# Fitting a nanobody to Thiamine S protein

How does a binder hold a surface that mixes oily side chains, exposed backbone and scattered charges? Nonpolar groups need a close fit, while polar groups need partners to replace the water they lose. This is the problem posed by a site on Thiamine S protein from Desulfovibrionaceae, where a strand, a loop and a helix meet. All structures and binding outcomes here are computed, not measured.

Target sequence: MSQSVAVTVRALATLARHAPPDGRLVLPAGATAGDAAALLGLDWAAIGTVLVDGRPADQNTRLGPGDTVSFVPPITGG

Starting nanobody: DVQLVESGGGLVQPGGSLRLSCAASESYFRHYIVAWYRQGPGEQRELVAVINTKGKAVYADSVKGRFTISRDNAKNMVYLLMSNLRPEDTAVYYCNRLDGGPWGQGTQVTVSS

This is the structural model for those sequences.
Amino acid sequence: MSQSVAVTVRALATLARHAPPDGRLVLPAGATAGDAAALLGLDWAAIGTVLVDGRPADQNTRLGPGDTVSFVPPITGG
Amino acid sequence: DVQLVESGGGLVQPGGSLRLSCAASESYFRHYIVAWYRQGPGEQRELVAVINTKGKAVYADSVKGRFTISRDNAKNMVYLLMSNLRPEDTAVYYCNRLDGGPWGQGTQVTVSS
């Protein structure tokens, strides 16, 4: 029986209001980066780049305990 | 102080359905991400379903497609609809806010033929 997945969330710039107050989010076992975004009220289509432990990720990327998930707005227009 | 009351558990045959309810005193849940947990005999408590303040839900792989979490903020209630129940779903079920808080007594679900 897998345990919950505790991750660190960073939401940059215009997305910062969606980040948890202490930067921590707990998710059910098997949760993805897309799931984290949904719980935080982020529209995946409005996110420019997602990183998991510094590596590019997509909405289906599964999260592991201790991962850092970064939501980065589109780089156009700055 | 908040009080959490889980209800709706019972004995059900495999393949059956149950709807669990979670009531809290006052308007406890309105501003929180809320979750259902379960703990089987000798097991650690498992997070099975989470719902944010706007109704977006995420589920553990073990229950995805079978369980549905929902909330009614006006009534300060959270629900867990469980379908196609299996013996491994046997546990005490608890609700709470995701970031922690006092625990209720839970409601026992037993799935046995």

Numbering runs sequentially along each chain, without an antibody scheme. Initially, the binder's CDR2 residues Val50 and Val58 rest against target Pro28 and Leu39, and its Asn52 hydrogen-bonds to the backbone of Ala38 and Leu39. Framework Leu47 and CDR3 Leu98 meet target Val26, while framework Asp61 pairs with target Arg62.

Each replacement is in the binder, and each variant is compared with the baseline, the best design so far.

## Val50 to Ile, Val58 to Asn, Tyr59 to Ser, Leu98 to Phe

Q: Do these CDR2 and CDR3 replacements weaken or strengthen the predicted grip?

A: They weaken it greatly, and no reliable binding arrangement emerges. Ile adds bulk and Asn adds polarity where the valines met target Pro28 and Leu39. Either could spoil the fit, but the four changes cannot be separated.

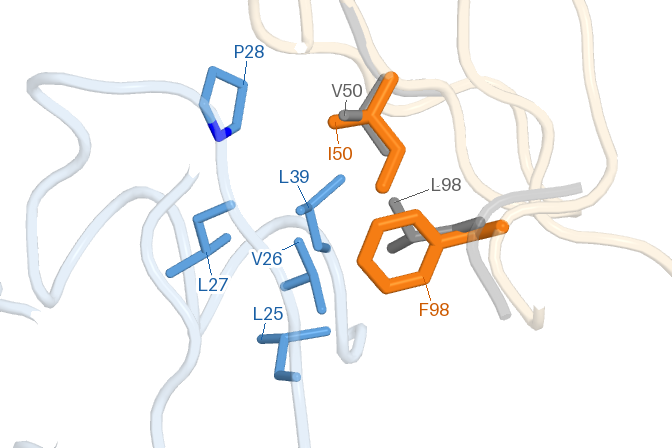
Leu98 to Phe and Val50 to Ile, laid onto the earlier pose near Val26, Pro28 and Leu39, with old side chains gray, new ones orange and target residues blue. Throughout, dashed lines are the polar contacts of just the one model drawn; some don't hold up in repeat predictions, and the text doesn't count them.

## Val50 to Arg, Tyr59 to Glu

Q: What does this CDR2 pair do to predicted affinity?

A: It lowers it sharply, leaving the pose uncertain. Tyr59 only grazed target Pro28 and Ala29, whereas Val50 sat against Pro28 and Leu39. Burying arginine's charge on those nonpolar residues is plausibly costly.

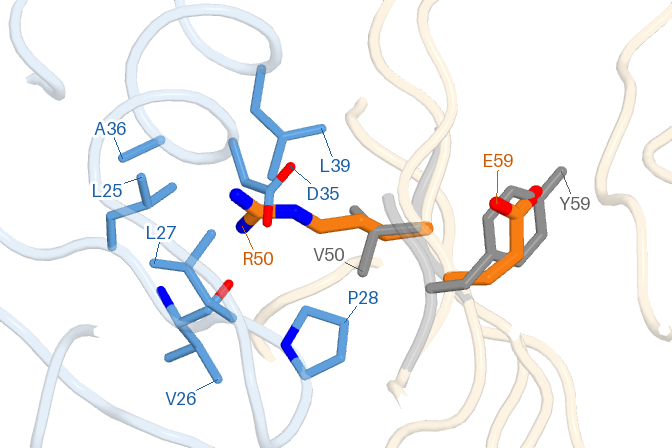
Val50 to Arg and Tyr59 to Glu, laid onto the earlier pose near target Pro28, Asp35 and Leu39.

## Tyr59 to Leu, Leu98 to Trp

Q: Is this variant expected to lose or gain affinity?

A: It gains, and becomes the baseline. Leu98 reached only target Val26, but Trp98 spreads across Leu25, Val26, Leu27 and Leu39 and hydrogen-bonds to the Val26 backbone. Binder Leu47 trades packing against target Ser4 for a backbone hydrogen bond. Leu59 stays peripheral, so the broad indole ring is the likelier contributor.

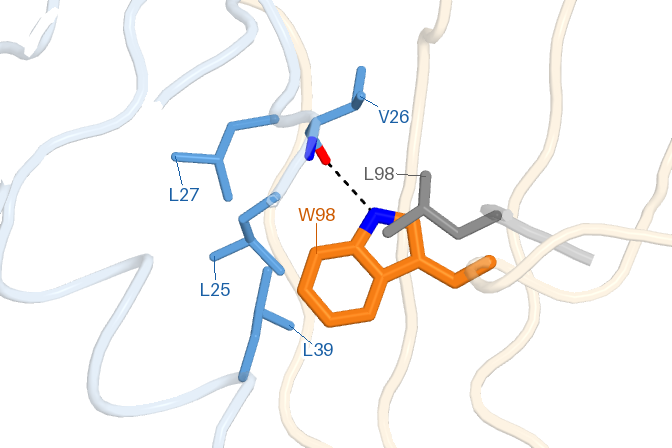
Leu98 to Trp beside target Leu25, Val26, Leu27 and Leu39.

## Val58 to Thr, Leu59 to Val

Q: Is the modelled grip weaker or stronger with these neighboring replacements?

A: Much weaker, with no dependable pose. Val58 lay against target Pro28, Asp35 and Leu39. Threonine has nearly the same shape but swaps a methyl for a hydroxyl, which may be hard to bury here. Val59 could also contribute.

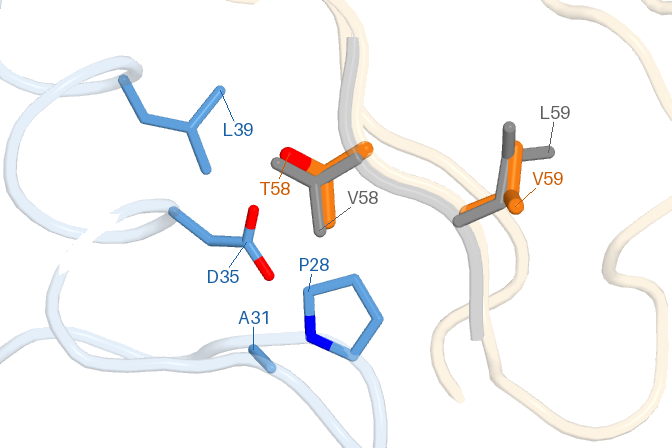
Val58 to Thr and Leu59 to Val, laid onto the earlier pose near target Pro28, Asp35 and Leu39.

## Val50 to Phe, Lys56 to Arg, Val58 to Ser, Leu59 to Lys

Q: How does computed affinity respond to these CDR2 replacements?

A: It falls steeply, and the binder cannot be placed with confidence. Positions 56 and 59 made only glancing contact. More suspect are the valines over target Pro28 and Leu39, one becoming bulky and the other small and polar.

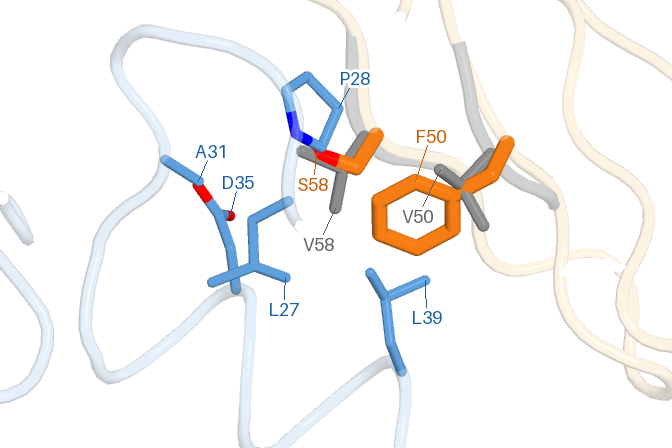
Val58 to Ser and Val50 to Phe, laid onto the earlier pose near target Pro28, Asp35 and Leu39.

## Val50 to Ala, Asn52 to Arg

Q: Does this variant lose or gain predicted affinity against the baseline?

A: It loses a great deal, and its pose is unresolved. Alanine offers less surface to target Pro28 and Leu39. Asn52 hydrogen-bonded to the target's Ala38 backbone, a geometry that the much longer arginine may not reproduce.

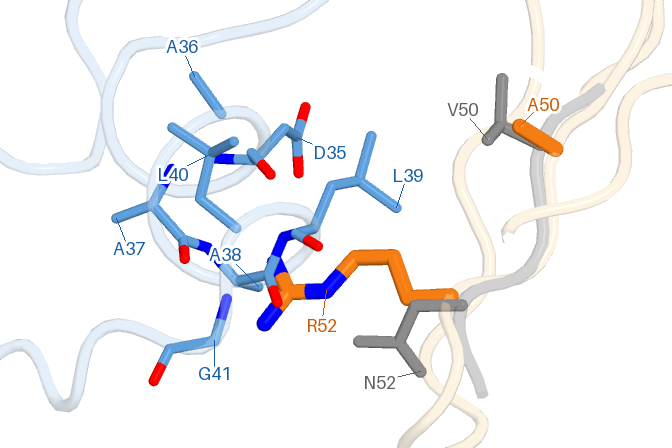
Asn52 to Arg and Val50 to Ala, laid onto the earlier pose near target Ala38 and Leu39.

## Ile33 to Leu, Trp98 to Tyr

Q: Do these CDR1 and CDR3 replacements loosen or tighten the predicted hold?

A: Neither; it is essentially unchanged, and the baseline stays. Tyr98 keeps target Leu25, Val26 and the backbone hydrogen bond but gives up Leu27 and Leu39. Meanwhile, Leu33 meets Leu39 more fully than Ile33 did, and binder Asn52 regains its bond to that residue's backbone. Gains and losses may cancel.

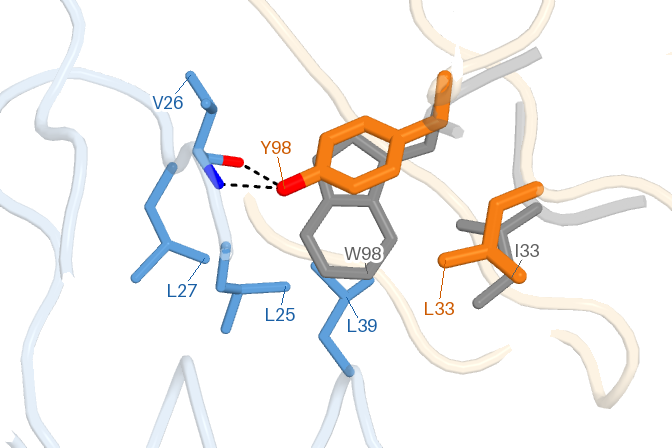
Trp98 to Tyr and Ile33 to Leu beside target Leu25, Val26, Leu27 and Leu39.

## Val50 to Trp, Trp98 to Ile

Q: What happens to expected affinity with this pair?

A: It drops severely, with no trustworthy complex. Isoleucine cannot supply the side-chain hydrogen bond that Trp98 made to target Val26, and tryptophan at 50 probably crowds Pro28 and Leu39.

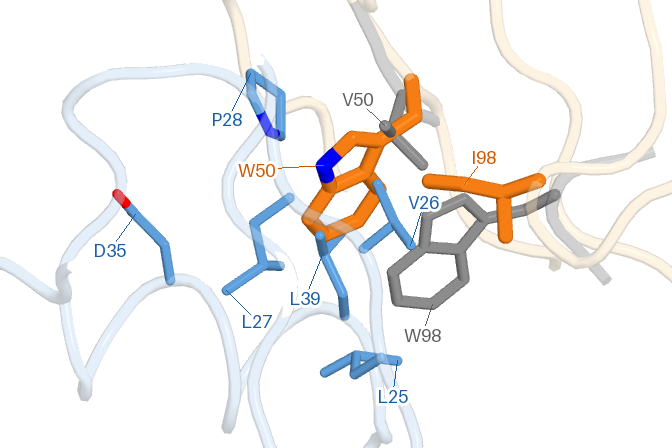
Trp98 to Ile and Val50 to Trp, laid onto the earlier pose near target Val26, Pro28 and Leu39.

## Ile33 to Tyr, Val58 to Leu

Q: Is affinity predicted to be lost or gained here?

A: Lost, by a wide margin, and the pose becomes doubtful. Both residues grow beside target Leu39, which Ile33 brushed and Val58 pressed against. Leucine is still nonpolar, so shape may matter as much as oiliness, although Tyr33 could be responsible instead.

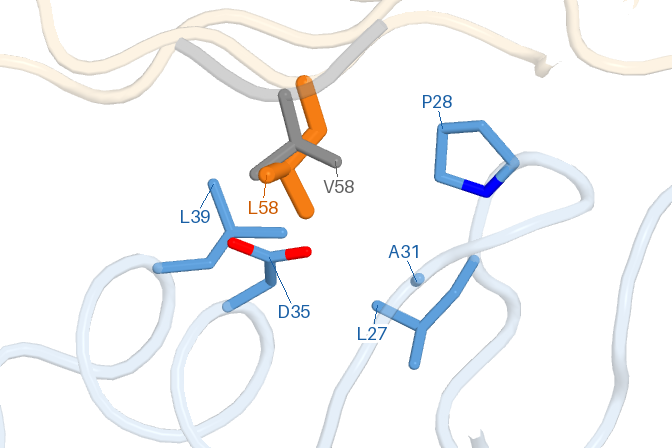
Val58 to Leu beside target Pro28, Ala31, Asp35 and Leu39.

## Lys56 to Gly, Leu59 to Gly

Q: Do these CDR2 glycines weaken or strengthen the modelled grip?

A: They weaken it greatly. Faint contacts with target Ala38 and Ala29 disappear, as do the binder's Leu47 bond to Ser4 and Trp98 contact with Leu27. These modest losses hardly explain the drop; glycine may make CDR2 too flexible.

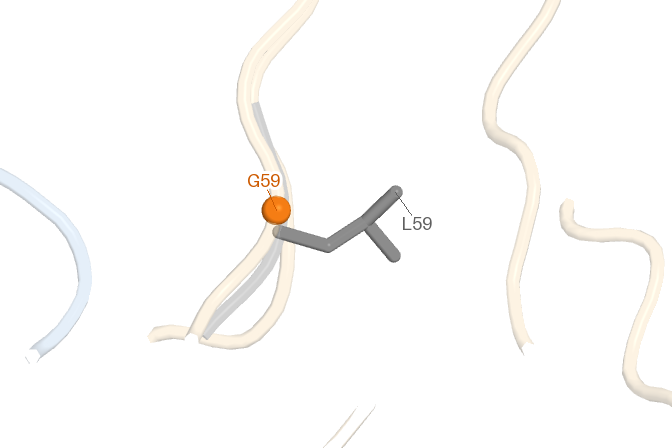
Leu59 to Gly, with no target residue close enough to be drawn.

## Val50 to Ala, Lys56 to Gly

Q: What do these smaller residues do to predicted affinity?

A: They lower it drastically, and no convincing pose remains. Gly56 still allowed a pose in the previous variant, which casts suspicion on Ala50 and its reduced cover of target Pro28 and Leu39.

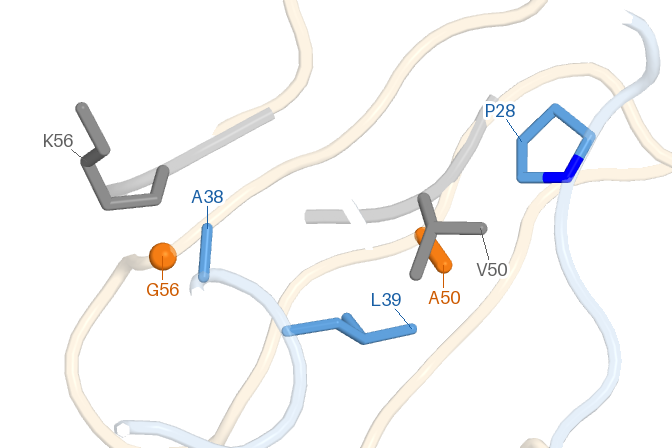
Val50 to Ala and Lys56 to Gly near target Pro28, Ala38 and Leu39.

## Lys56 to Tyr, Trp98 to Leu

Q: Does this variant lose or gain computed affinity?

A: It gains, and is the new baseline. Lys56 only skimmed the target helix, whereas Tyr56 lies against Asp35, Ala38 and Leu39 and hydrogen-bonds to Asp35. Binder Ile33 and Asn52 also engage Leu39 more fully. Leu98 merely brushes target Leu25 and Val26, so better helix contact apparently outweighs lost strand contact.

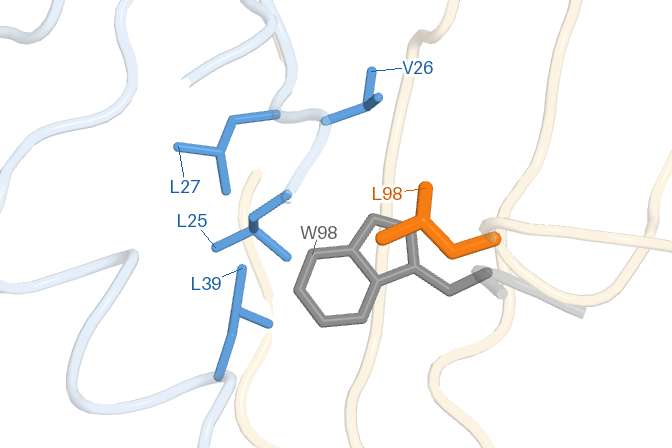
Trp98 to Leu beside target Leu25, Val26, Leu27 and Leu39.

## Ile33 to Pro, Leu98 to Arg

Q: Is the predicted hold looser or tighter after these replacements?

A: Looser. Arg98 settles against target Leu25, but its charge finds no partner. Pro33 abandons Ile33's contact with target Leu39, and binder Asn52 loses its bond to that residue's backbone. Uncovering Leu39 is a plausible cost.

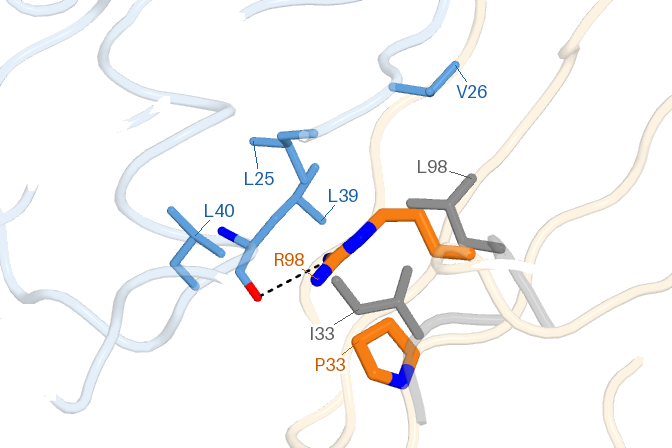
Leu98 to Arg and Ile33 to Pro near target Leu25, Val26 and Leu39.

## His31 to Gly, Tyr56 to Lys, Gly100 to Thr, Gly101 to Ile

Q: How do these changes across all three CDRs affect expected affinity?

A: They lower it. Positions 31, 100 and 101 stay clear of the target, though binder Asp99 gains a salt bridge with target Arg24. Lys56 forfeits tyrosine's packing and Asp35 hydrogen bond, and binder Ile33 slips off Leu39. Those losses seem to dominate.

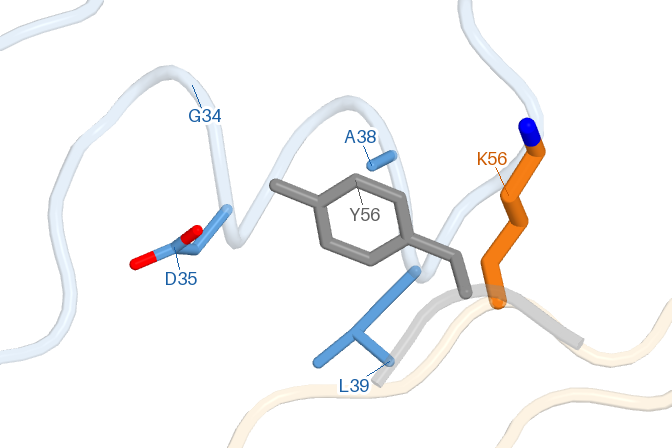
Tyr56 to Lys beside target Gly34, Asp35, Ala38 and Leu39.

## Ile33 to Val, Asn52 to His, Val58 to Leu, Leu98 to Ile

Q: Is this variant predicted to lose or gain affinity?

A: It loses heavily, with no credible pose. The replacements look conservative, but binder Ile33, Asn52 and Val58 all touched target Leu39. Reshaping them together may disrupt both that packing and the backbone hydrogen bonds.

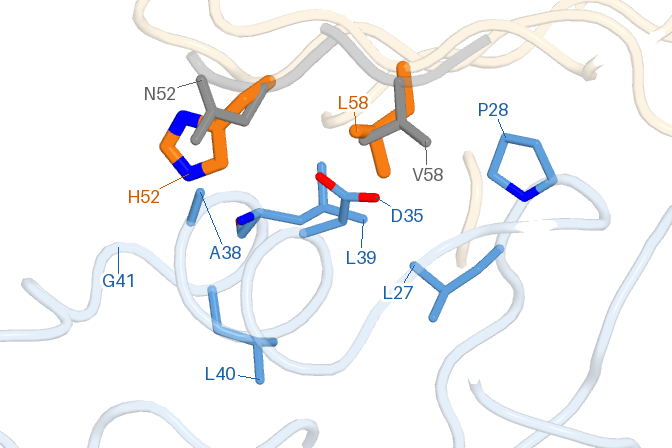
Val58 to Leu and Asn52 to His near target Pro28, Asp35, Ala38 and Leu39.

## His31 to Gly, Val34 to Ala, Gly100 to Asp, Gly101 to Thr

Q: Do these CDR1 and CDR3 replacements weaken or strengthen the computed grip?

A: They strengthen it, and all are carried forward. None makes lasting target contact, before or after. Yet binder Asp99 again forms a salt bridge with target Arg24 and rests against Val26, now with Tyr56 in place. Replacing the flexible CDR3 glycines may position Asp99, though no single replacement can be credited.

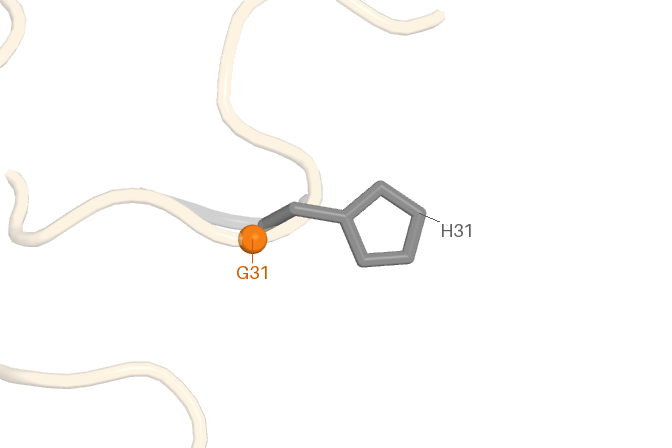
His31 to Gly, with no target residue close enough to be drawn.

## Tyr56 to Phe, Asp99 to Tyr

Q: What does this aromatic pair do to predicted affinity?

A: It lowers it. Phe56 keeps the helix packing but lacks the hydroxyl that bonded to target Asp35. Tyr99 touches target Leu25 and hydrogen-bonds to the Arg24 backbone, but the salt bridge is gone, as is binder Leu98's contact with Val26. Either lost polar pairing could matter.

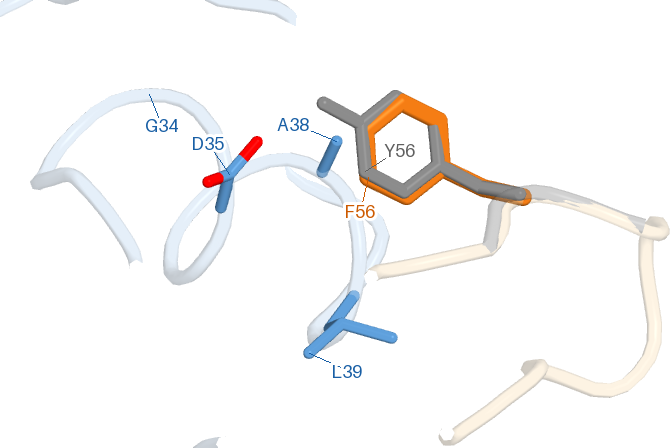
Tyr56 to Phe beside target Gly34, Asp35, Ala38 and Leu39.

## Tyr56 to Ser, Asp99 to Glu

Q: Does this variant lose or gain modelled affinity?

A: It loses. Glu99 preserves the salt bridge with target Arg24, so position 56 is the likelier cause. Serine has a hydroxyl but lacks tyrosine's reach, touching only target Ala38. Binder Val58 also loses contact with Leu39.

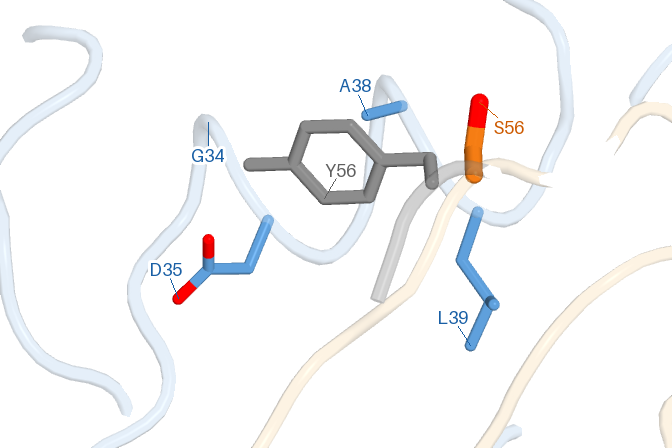
Tyr56 to Ser beside target Gly34, Asp35, Ala38 and Leu39.

## The best design and what this target wants

The best design carries His31 to Gly, Val34 to Ala, Lys56 to Tyr, Tyr59 to Leu, Gly100 to Asp and Gly101 to Thr, with position 98 back at leucine. It is predicted to bind far better than the start, through a confidently modelled interface.

Final nanobody: DVQLVESGGGLVQPGGSLRLSCAASESYFRGYIAAWYRQGPGEQRELVAVINTKGYAVLADSVKGRFTISRDNAKNMVYLLMSNLRPEDTAVYYCNRLDDTPWGQGTQVTVSS

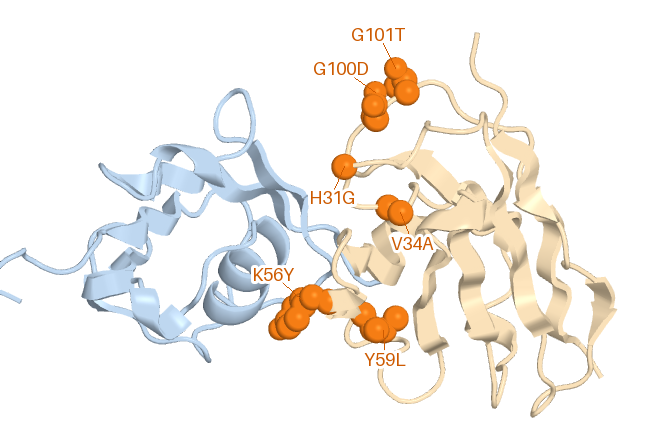
The whole final complex, with the target pale blue, the binder pale orange and side chains that differ from the start as orange spheres.

The predictions favor compact nonpolar cover for target Pro28 and Leu39, supplied by binder Val50 and Val58 with help from Leu47 and Ile33. Every variant that replaced either valine fared far worse, although none changed a valine alone.

Around that core, they favor well-placed polar partners: binder Asn52 for the target's Ala38 and Leu39 backbone, Tyr56 with both ring and hydroxyl for Asp35 and the helix, an acidic residue at 99 for Arg24, and Asp61 for Arg62 and the Ala29 backbone. Position 98 is more forgiving, with leucine, tryptophan and tyrosine each workable against target Val26.

They argue against changing size or adding polarity at 50 and 58, putting glycines at 56 and 59 together, and giving up contact with target Leu39.